# A nanobody against the FAD assembly factor SdhE

The target is SdhE, an FAD assembly factor from Bacillota, and the sequence used may represent a single domain. The binding site is largely helical, with flanking loops, and mixes acidic side chains with aromatic and aliphatic ones. All structures and binding effects described here are computed, and only experiment could confirm them.

Target sequence: MKKMKFIKPRNKQALRVYWKIYGRTRYIVKYYAAYTEHTEEEIVDEFLTNILLDENFLEWIKNKRYNKRIMNRIFNSRETSIG

Starting nanobody: QVQLVESGGGLVQAGGSLRLSCAASGRTFIILRVGWFRQAPGKEREIVGAISWRYGRTYYADSVRGRVTISRDYAQNTVYLQMNSLKPEDTAVYYCAAGVLFNPLPVPEESDYDYWGQGTQVTVSS

Predicted starting complex, target first:
Amino acid sequence: MKKMKFIKPRNKQALRVYWKIYGRTRYIVKYYAAYTEHTEEEIVDEFLTNILLDENFLEWIKNKRYNKRIMNRIFNSRETSIG
Amino acid sequence: QVQLVESGGGLVQAGGSLRLSCAASGRTFIILRVGWFRQAPGKEREIVGAISWRYGRTYYADSVRGRVTISRDYAQNTVYLQMNSLKPEDTAVYYCAAGVLFNPLPVPEESDYDYWGQGTQVTVSS
């Protein structure tokens, strides 16, 4: 087995969440993380970030009364910032 | 849409060092990874290395074993390729590329990258 990389990302602003999800989804995350040798958190974070490719979602955000707060929380350069 | 601009290429003597920069602009919030590729005359373009945008997970091709380091500056939306102990065989046009679809497979492929810079020439003289 090859040596692990010595440089790890720093996740200074990660937030805990408490969600109920279907067991199927829980196991998809578990086994896909194992299959790809990623952490479950990496898998969830990275795949869900692809939601930002949805132009209709971005337009929906821009049309909200509090869109600046939403934009700061999602698009601020300090990732995972609570704002 | 994302725009990438490489800089820092040039002429350097064998054994020397060079740092390339890749500045990202536009919708940079969709970038999940940045890769460095190179193409020498008469050869196919090959990966040099890659870095994940958020987690800093790195990959380096065997051909650059221990001679390169990729890093990211969040404040500048810039990725760097530090190359040390340069050899004439490192002479190539170097490209940075950004991928926006998450692909967690261990070896990055050219098809994983959606946006490309125009390239910067690195020439290593003996």
């Amino acid at each position: 087995m090859k040596k692990m990389k010595f440089i790890k990302p720093r996740n200074k602003q990660a937030l805990r969440v408490y969600w109920k999800i279907y067991g199927r989804t829980r196991y998809i995350v578990k086994y896909y993380a194992a299959y790809t040798e990623h952490t479950e958190e990496e898998i969830v974070d990275e795949f869900l970030t692809n939601i930002l490719l949805d132009e209709n979602f971005l337009e929906w955000i821009k049309n909200k009364r509090y869109n600046k707060r939403i934009m700061n929380r999602i698009f601020n350069s300090r990732e995972t910032s609570i704002g | 849409q994302v725009q990438l601009v490489e800089s820092g290429g040039g002429l350097v003597q064998a054994g020397g060092s060079l740092r390339l920069s890749c500045a990202a602009s536009g919708r940079t919030f969709i970038i999940l990874r940045v890769g460095w590729f190179r193409q020498a005359p008469g050869k196919e373009r090959e990966i040099v290395g890659a870095i994940s945008w958020r987690y800093g997970r790195t990959y380096y091709a065997d051909s650059v074993r221990g001679r390169v380091t990729i890093s990211r500056d969040y404040a500048q939306n810039t990725v760097y390729l530090q190359m040390n102990s340069l050899k004439p065989e490192d002479t190539a046009v170097y490209y940075c590329a950004a991928g926006v679809l998450f692909n967690p497979l261990p070896v990055p492929e050219e098809s994983d990258y959606d946006y490309w810079g125009q390239g910067t020439q690195v020439t290593v003289s003996s």

Residues are numbered sequentially along each chain, not by an antibody convention. At the outset, the binder's CDR1 lies against target L52, L53, L58 and F75, CDR2 faces target E42, D45 and E46, and CDR3 reaches target Y32, I43 and F47. Every edit is in the binder, and each variant is compared with its parent, the best design so far.

## F29D/L105F

F29D/L105F is predicted to leave binding about unchanged. In CDR1, F29 rests against target L52, L58 and F75, whereas aspartate keeps only F75. In CDR3, phenylalanine at 105 covers target Y35 and T36, where leucine only grazes Y35. The loss and gain may cancel, and the parent is kept.

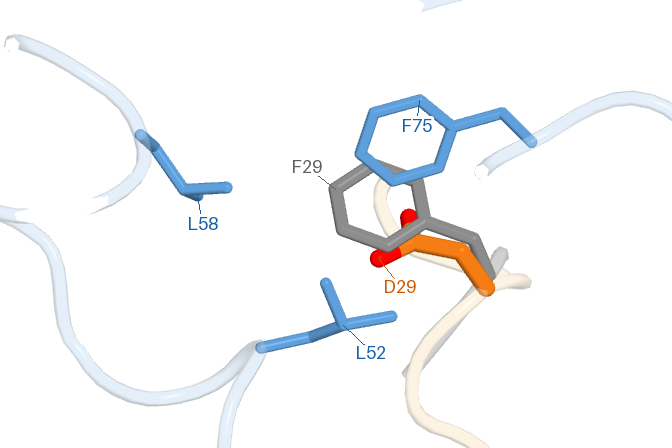
F29D beside target L52, L58 and F75, with the old side chain gray, the new one orange and target residues blue. In every panel, a dashed line is a polar contact in that particular model; only those that persist from model to model count as bonds in the text.

## F29Y/Y55R

The complex bearing F29Y/Y55R is likely far looser than the parent's, and no reliable binding mode emerges. In the parent, CDR2's Y55 lies along target E42, D45 and E46 and hydrogen-bonds to D45. Arginine complements their charge but lacks a ring, while tyrosine at 29 adds a hydroxyl near hydrophobic residues. Either could be responsible.

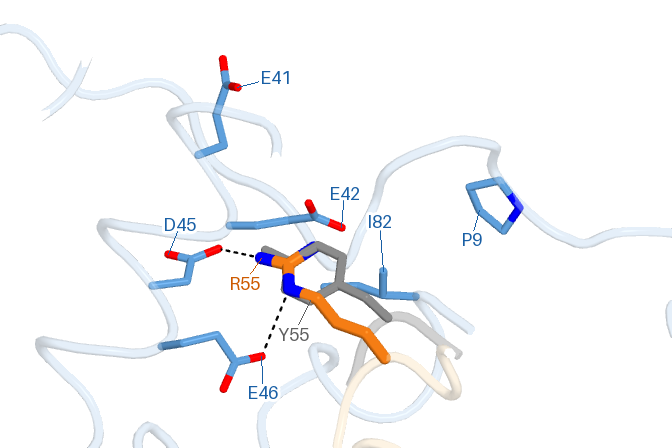
Y55R near target E42, D45 and E46.

## F29W/Y55W

With F29W/Y55W, predicted binding improves. W29 keeps target L52 and F75 but gives up L58. W55 lies along target E41, E42 and D45 and preserves the hydrogen bond to D45. An indole offers both a broad face and a donor, which may suit these acidic side chains, although neither edit is tested alone. Both are carried forward.

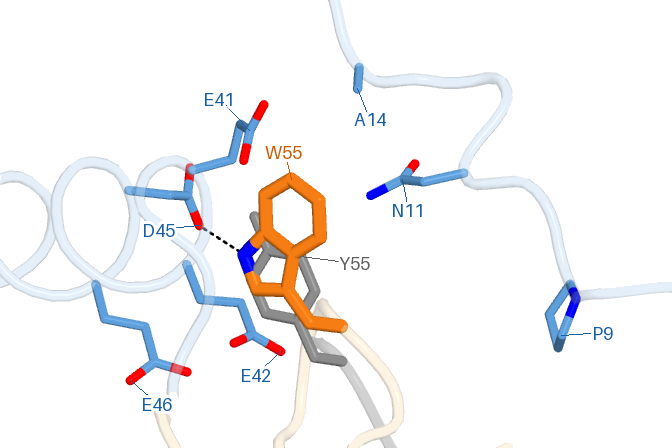
Y55W near target E41, E42, D45 and E46.

## W29F/L32R

The W29F/L32R variant is expected to bind much worse, with no dependable placement on the target. Phenylalanine at 29 is accommodated in the starting design, so suspicion falls on L32R. This CDR1 leucine sits against target E46 and T49, where a long, charged arginine may not fit despite the nearby carboxylate.

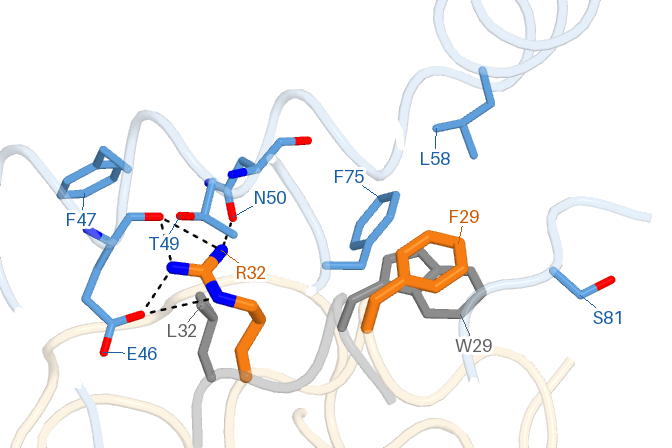
W29F and L32R with target residues including E46, T49 and F75.

## L101Y/P106H

L101Y/P106H is a predicted regression. In CDR3, tyrosine at 101 settles against target L53, which leucine only brushes, while histidine at 106 loses proline's faint contact with target T36 and E37. Elsewhere, binder L32 leaves target E46 and binder F102 leaves target Y32. Other contacts form, so the net cost has no clear explanation.

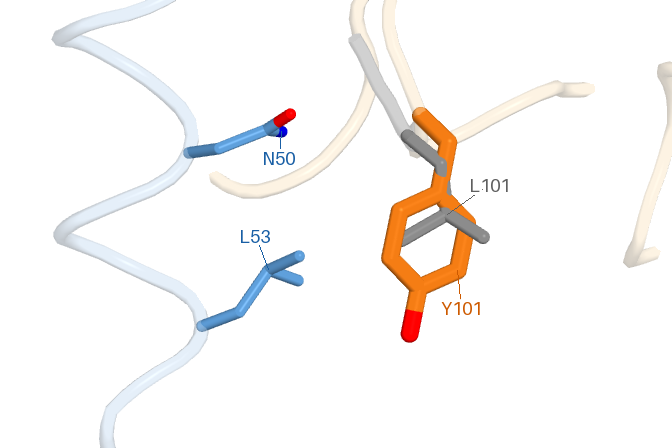
L101Y beside target N50 and L53.

## W29Y/F102L

SdhE likely forms a far looser complex with W29Y/F102L, whose position cannot be modelled with certainty. The parent's F102, in CDR3, nestles among target Y32, I43, E46 and F47, and its backbone hydrogen-bonds to N50. Leucine is hydrophobic but may fill this space poorly. The smaller ring and added hydroxyl at 29 could also contribute.

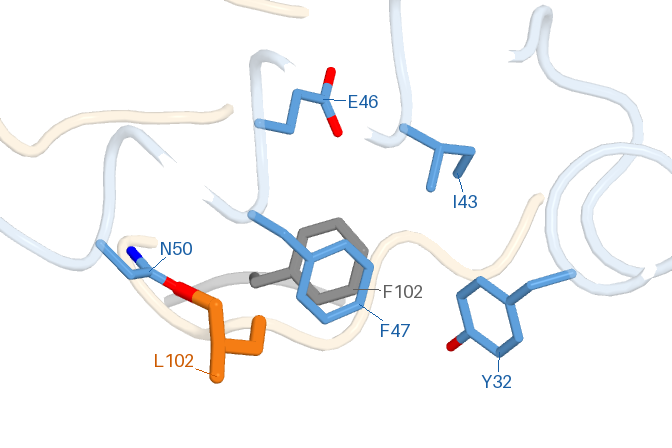
F102L among target Y32, I43, E46, F47 and N50.

## R54N/W55K

For R54N/W55K, computed binding deteriorates sharply and no convincing arrangement is found. Both parent residues engage target D45, R54 through a salt bridge and W55 through its ring and a hydrogen bond. Asparagine removes the charge and lysine the ring. As with arginine earlier, a cation at 55 does not appear sufficient for this acidic patch.

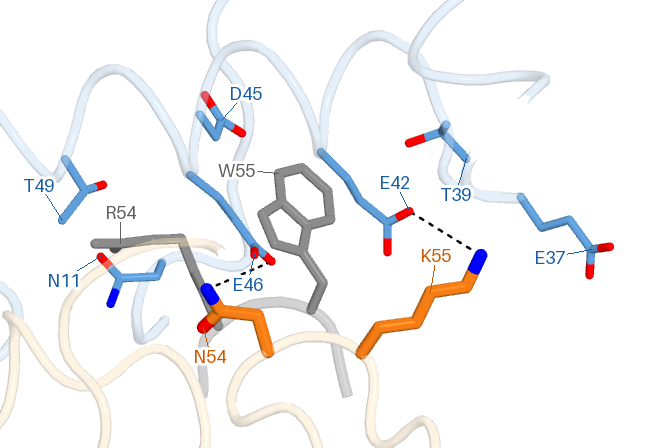
R54N and W55K near target E42, D45, E46 and T49.

## R27L/L105V

The R27L/L105V variant is predicted to bind much worse. R27, in CDR1, forms a salt bridge with target E55, and leucine makes no lasting contact in its place. Valine at 105 loses leucine's marginal touch on target H38. The missing ion pair is the more obvious cost, though the edits are not separated.

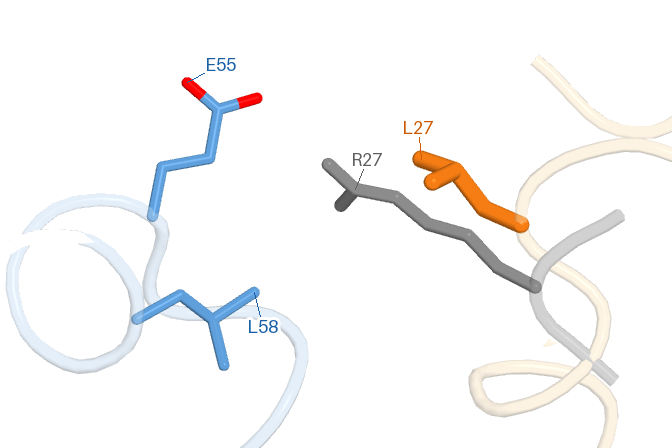
R27L near target E55 and L58.

## L101K/P106G

L101K/P106G is a computed improvement on the parent. Neither new residue does much directly: K101 only skims target N50, and G106 has no steady partner. The binder shifts, however, and its L105 now rests on target Y35 and T36. Exchanging rigid proline for glycine may let CDR3 settle, while lysine may suit an exposed position. Both edits are carried forward.

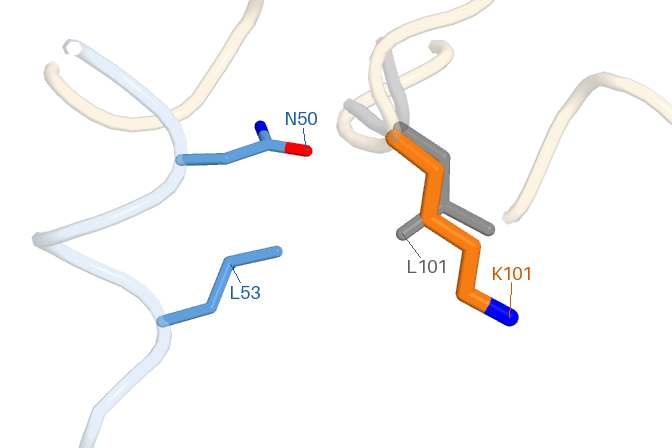
L101K beside target N50 and L53.

## R54N/F102Q

The R54N/F102Q complex is likely far looser, and its geometry is uncertain. In this parent, R54 pairs with target D45 and hydrogen-bonds to T49. Shorter, neutral asparagine cannot form that salt bridge, and glutamine at 102 puts a polar amide among target Y32, I43 and F47. Either change could explain the loss.

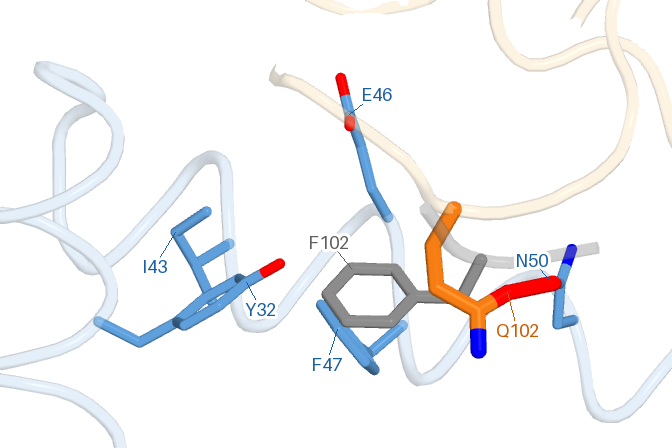
F102Q among target Y32, I43, E46, F47 and N50.

## L32V/G56E

With L32V/G56E, predicted binding falls steeply. Valine only grazes target E46 and N50, where leucine fits against E46 and T49. The binder moves, and its R54 loses the hydrogen bond to target T49. Position 56, in CDR2, has no steady contact before or after, but glutamate may strain the loop or be repelled by the acidic surface.

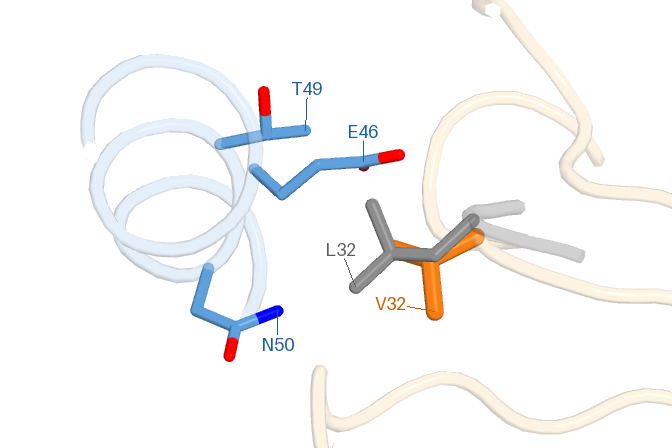
L32V beside target E46, T49 and N50.

## R27Y/L105Y

The R27Y/L105Y variant is expected to bind worse. Tyrosine at 105 retains leucine's contacts with target Y35 and T36, but tyrosine at 27 finds no stable partner, and the binder shifts. Losing the salt bridge to target E55 probably matters, even though the edit also removes a positive charge near target K62.

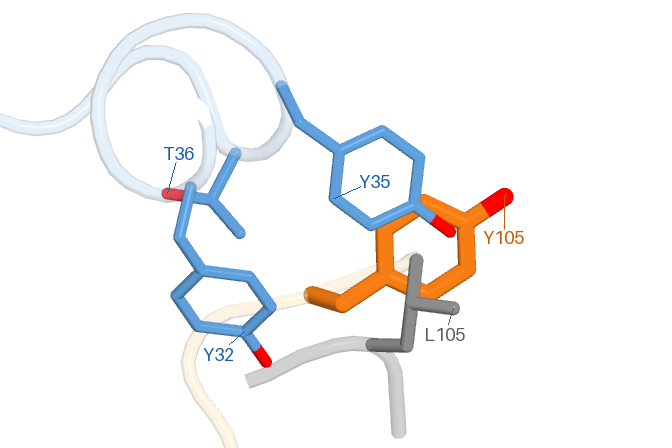
L105Y beside target Y32, Y35 and T36.

## R57K/L105I

R57K/L105I is a step back in predicted binding. In CDR2, lysine keeps R57's hydrogen bond to the backbone of target E37, but loses the contact with H38 and the salt bridge to E42. Isoleucine at 105 still meets target Y35 and T36. This suggests that arginine's longer reach and flat guanidinium matter beyond its charge.

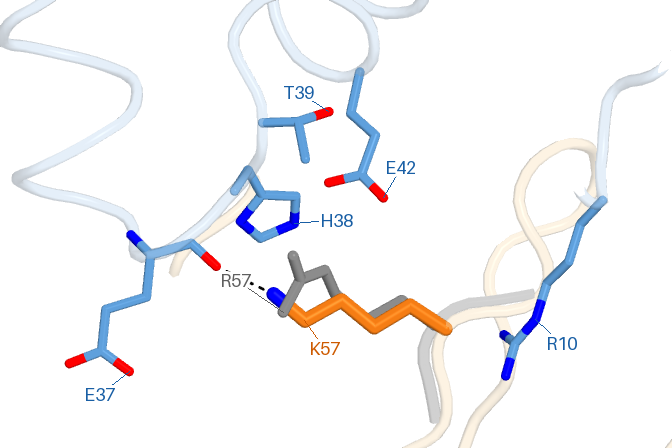
R57K near target E37, H38 and E42.

## P104S/L105V

The complex with P104S/L105V is likely much weaker, and no trustworthy docking emerges. The parent's P104, in CDR3, tucks among target Y32, T36, H38 and I43, with L105 alongside on Y35 and T36. Serine gives up a nonpolar ring and a backbone restraint, and valine shortens its neighbor. Together they probably undo this close fit.

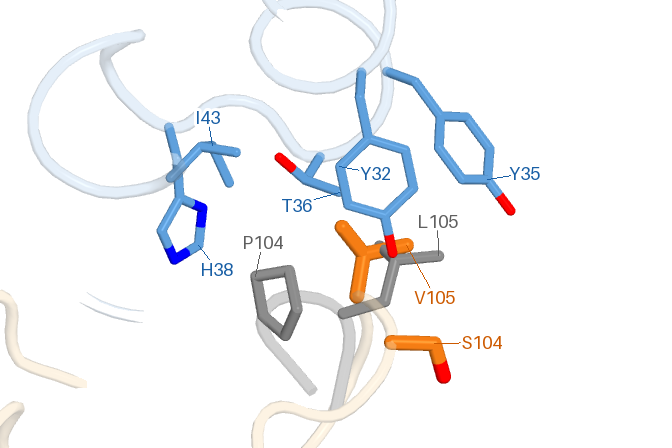
P104S and L105V, laid onto the parent's pose, near target Y32, Y35, T36, H38 and I43.

## I30L/P108V

For I30L/P108V, modelled binding improves. In CDR1, leucine meets the same target residues as isoleucine, L52 and L53, while CDR3 position 108 makes no persistent contact in either form. The binder shifts, but the contacts do not explain the gain. Both edits are carried forward.

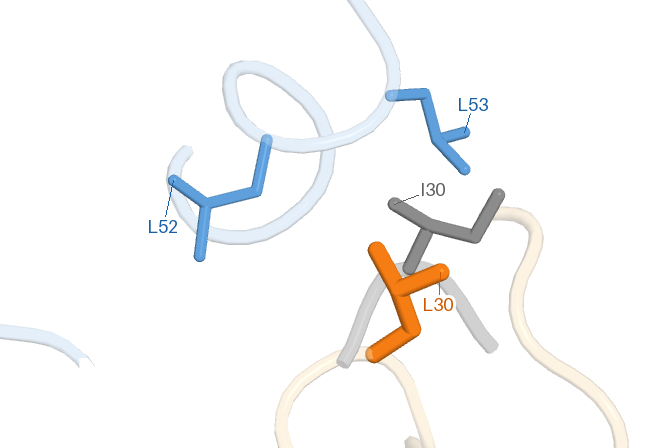
I30L beside target L52 and L53.

## W29V/F102E

The W29V/F102E variant is predicted to bind far worse, without a well-defined binding mode. Glutamate at 102 brings a negative charge to the hydrophobic target residues I43 and F47, right beside E46. Valine offers target L52 and F75 less surface than tryptophan, but the earlier tolerance of aspartate at 29 makes F102E the likelier cause.

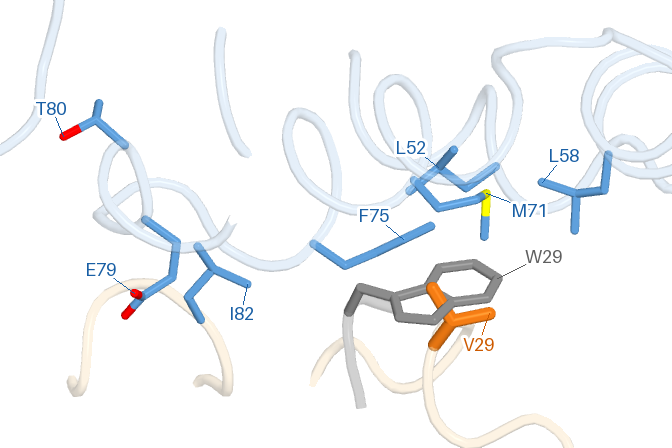
W29V near target L52, L58 and F75.

## L32S/Y59V

L32S/Y59V is a large predicted regression. Serine loses target T49 and scarcely reaches E46, whereas valine at 59, in CDR2, preserves tyrosine's contact with target M4. As the binder shifts, its L30 leaves target L52 and L53, and its V100 loses a backbone hydrogen bond to target N50. Leucine at 32 may help seat these neighbors.

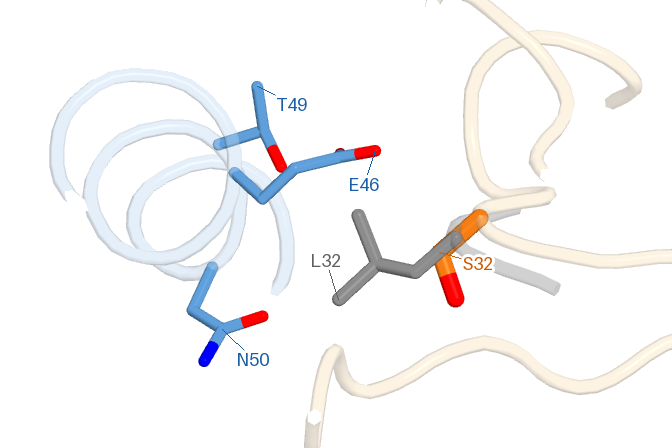
L32S beside target E46, T49 and N50.

## R27L/S52Y

The R27L/S52Y complex is likely looser than the parent's. Tyrosine at 52, in CDR2, reaches target F6, where serine only brushes E46. Leucine at 27 again forfeits the salt bridge to target E55, and the added aromatic contact apparently does not compensate.

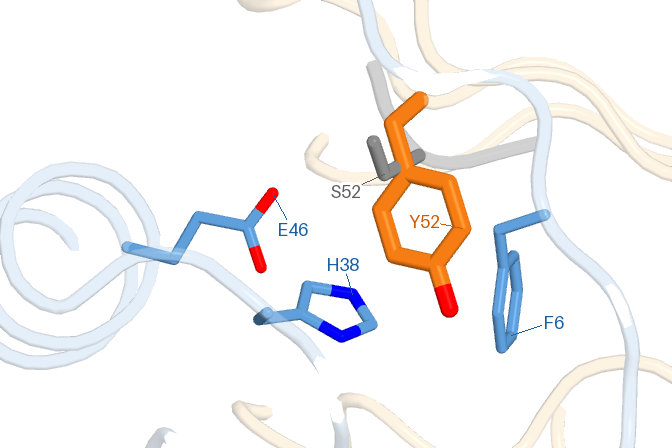
S52Y near target F6, H38 and E46.

## The resulting design

The best design carries F29W/I30L/Y55W/L101K/P106G/P108V. It is predicted to bind far better than the starting nanobody, and its interface is modelled with confidence.

Final nanobody: QVQLVESGGGLVQAGGSLRLSCAASGRTWLILRVGWFRQAPGKEREIVGAISWRWGRTYYADSVRGRVTISRDYAQNTVYLQMNSLKPEDTAVYYCAAGVKFNPLGVVEESDYDYWGQGTQVTVSS

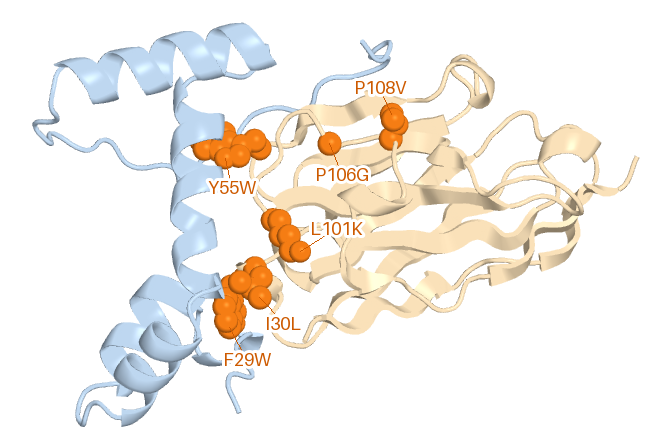
The final complex, with the target pale blue, the binder pale orange and the side chains that differ from the start as orange spheres.

## What SdhE wants from a binder

Because the edits come in pairs, preferences at single positions remain inferences. The predictions favor a nonpolar center: binder F102 among target Y32, I43 and F47, P104 beside it, and L32 against target E46 and T49. Binder V100 and F102 add backbone hydrogen bonds to target N50, while binder L105 covers target Y35 and T36.

Around this center, they favor arginines at binder 27, 54 and 57, paired with target E55, D45 and E42 respectively. Binder 55 appears to need an aromatic ring that can hydrogen-bond to target D45. Binder W29 and L30 cover the hydrophobic patch of target L52, L53 and F75, though position 29 seems more forgiving. Residues with little direct contact, at binder 101, 106 and 108, may help by adjusting how CDR3 sits.

The predictions argue against smaller or polar replacements at binder 102 and 104, shorter or charged side chains at 32, and removing the arginines, even for lysine at 57. They also disfavor exchanging the ring at 55 for a positive charge simply because the facing surface is acidic.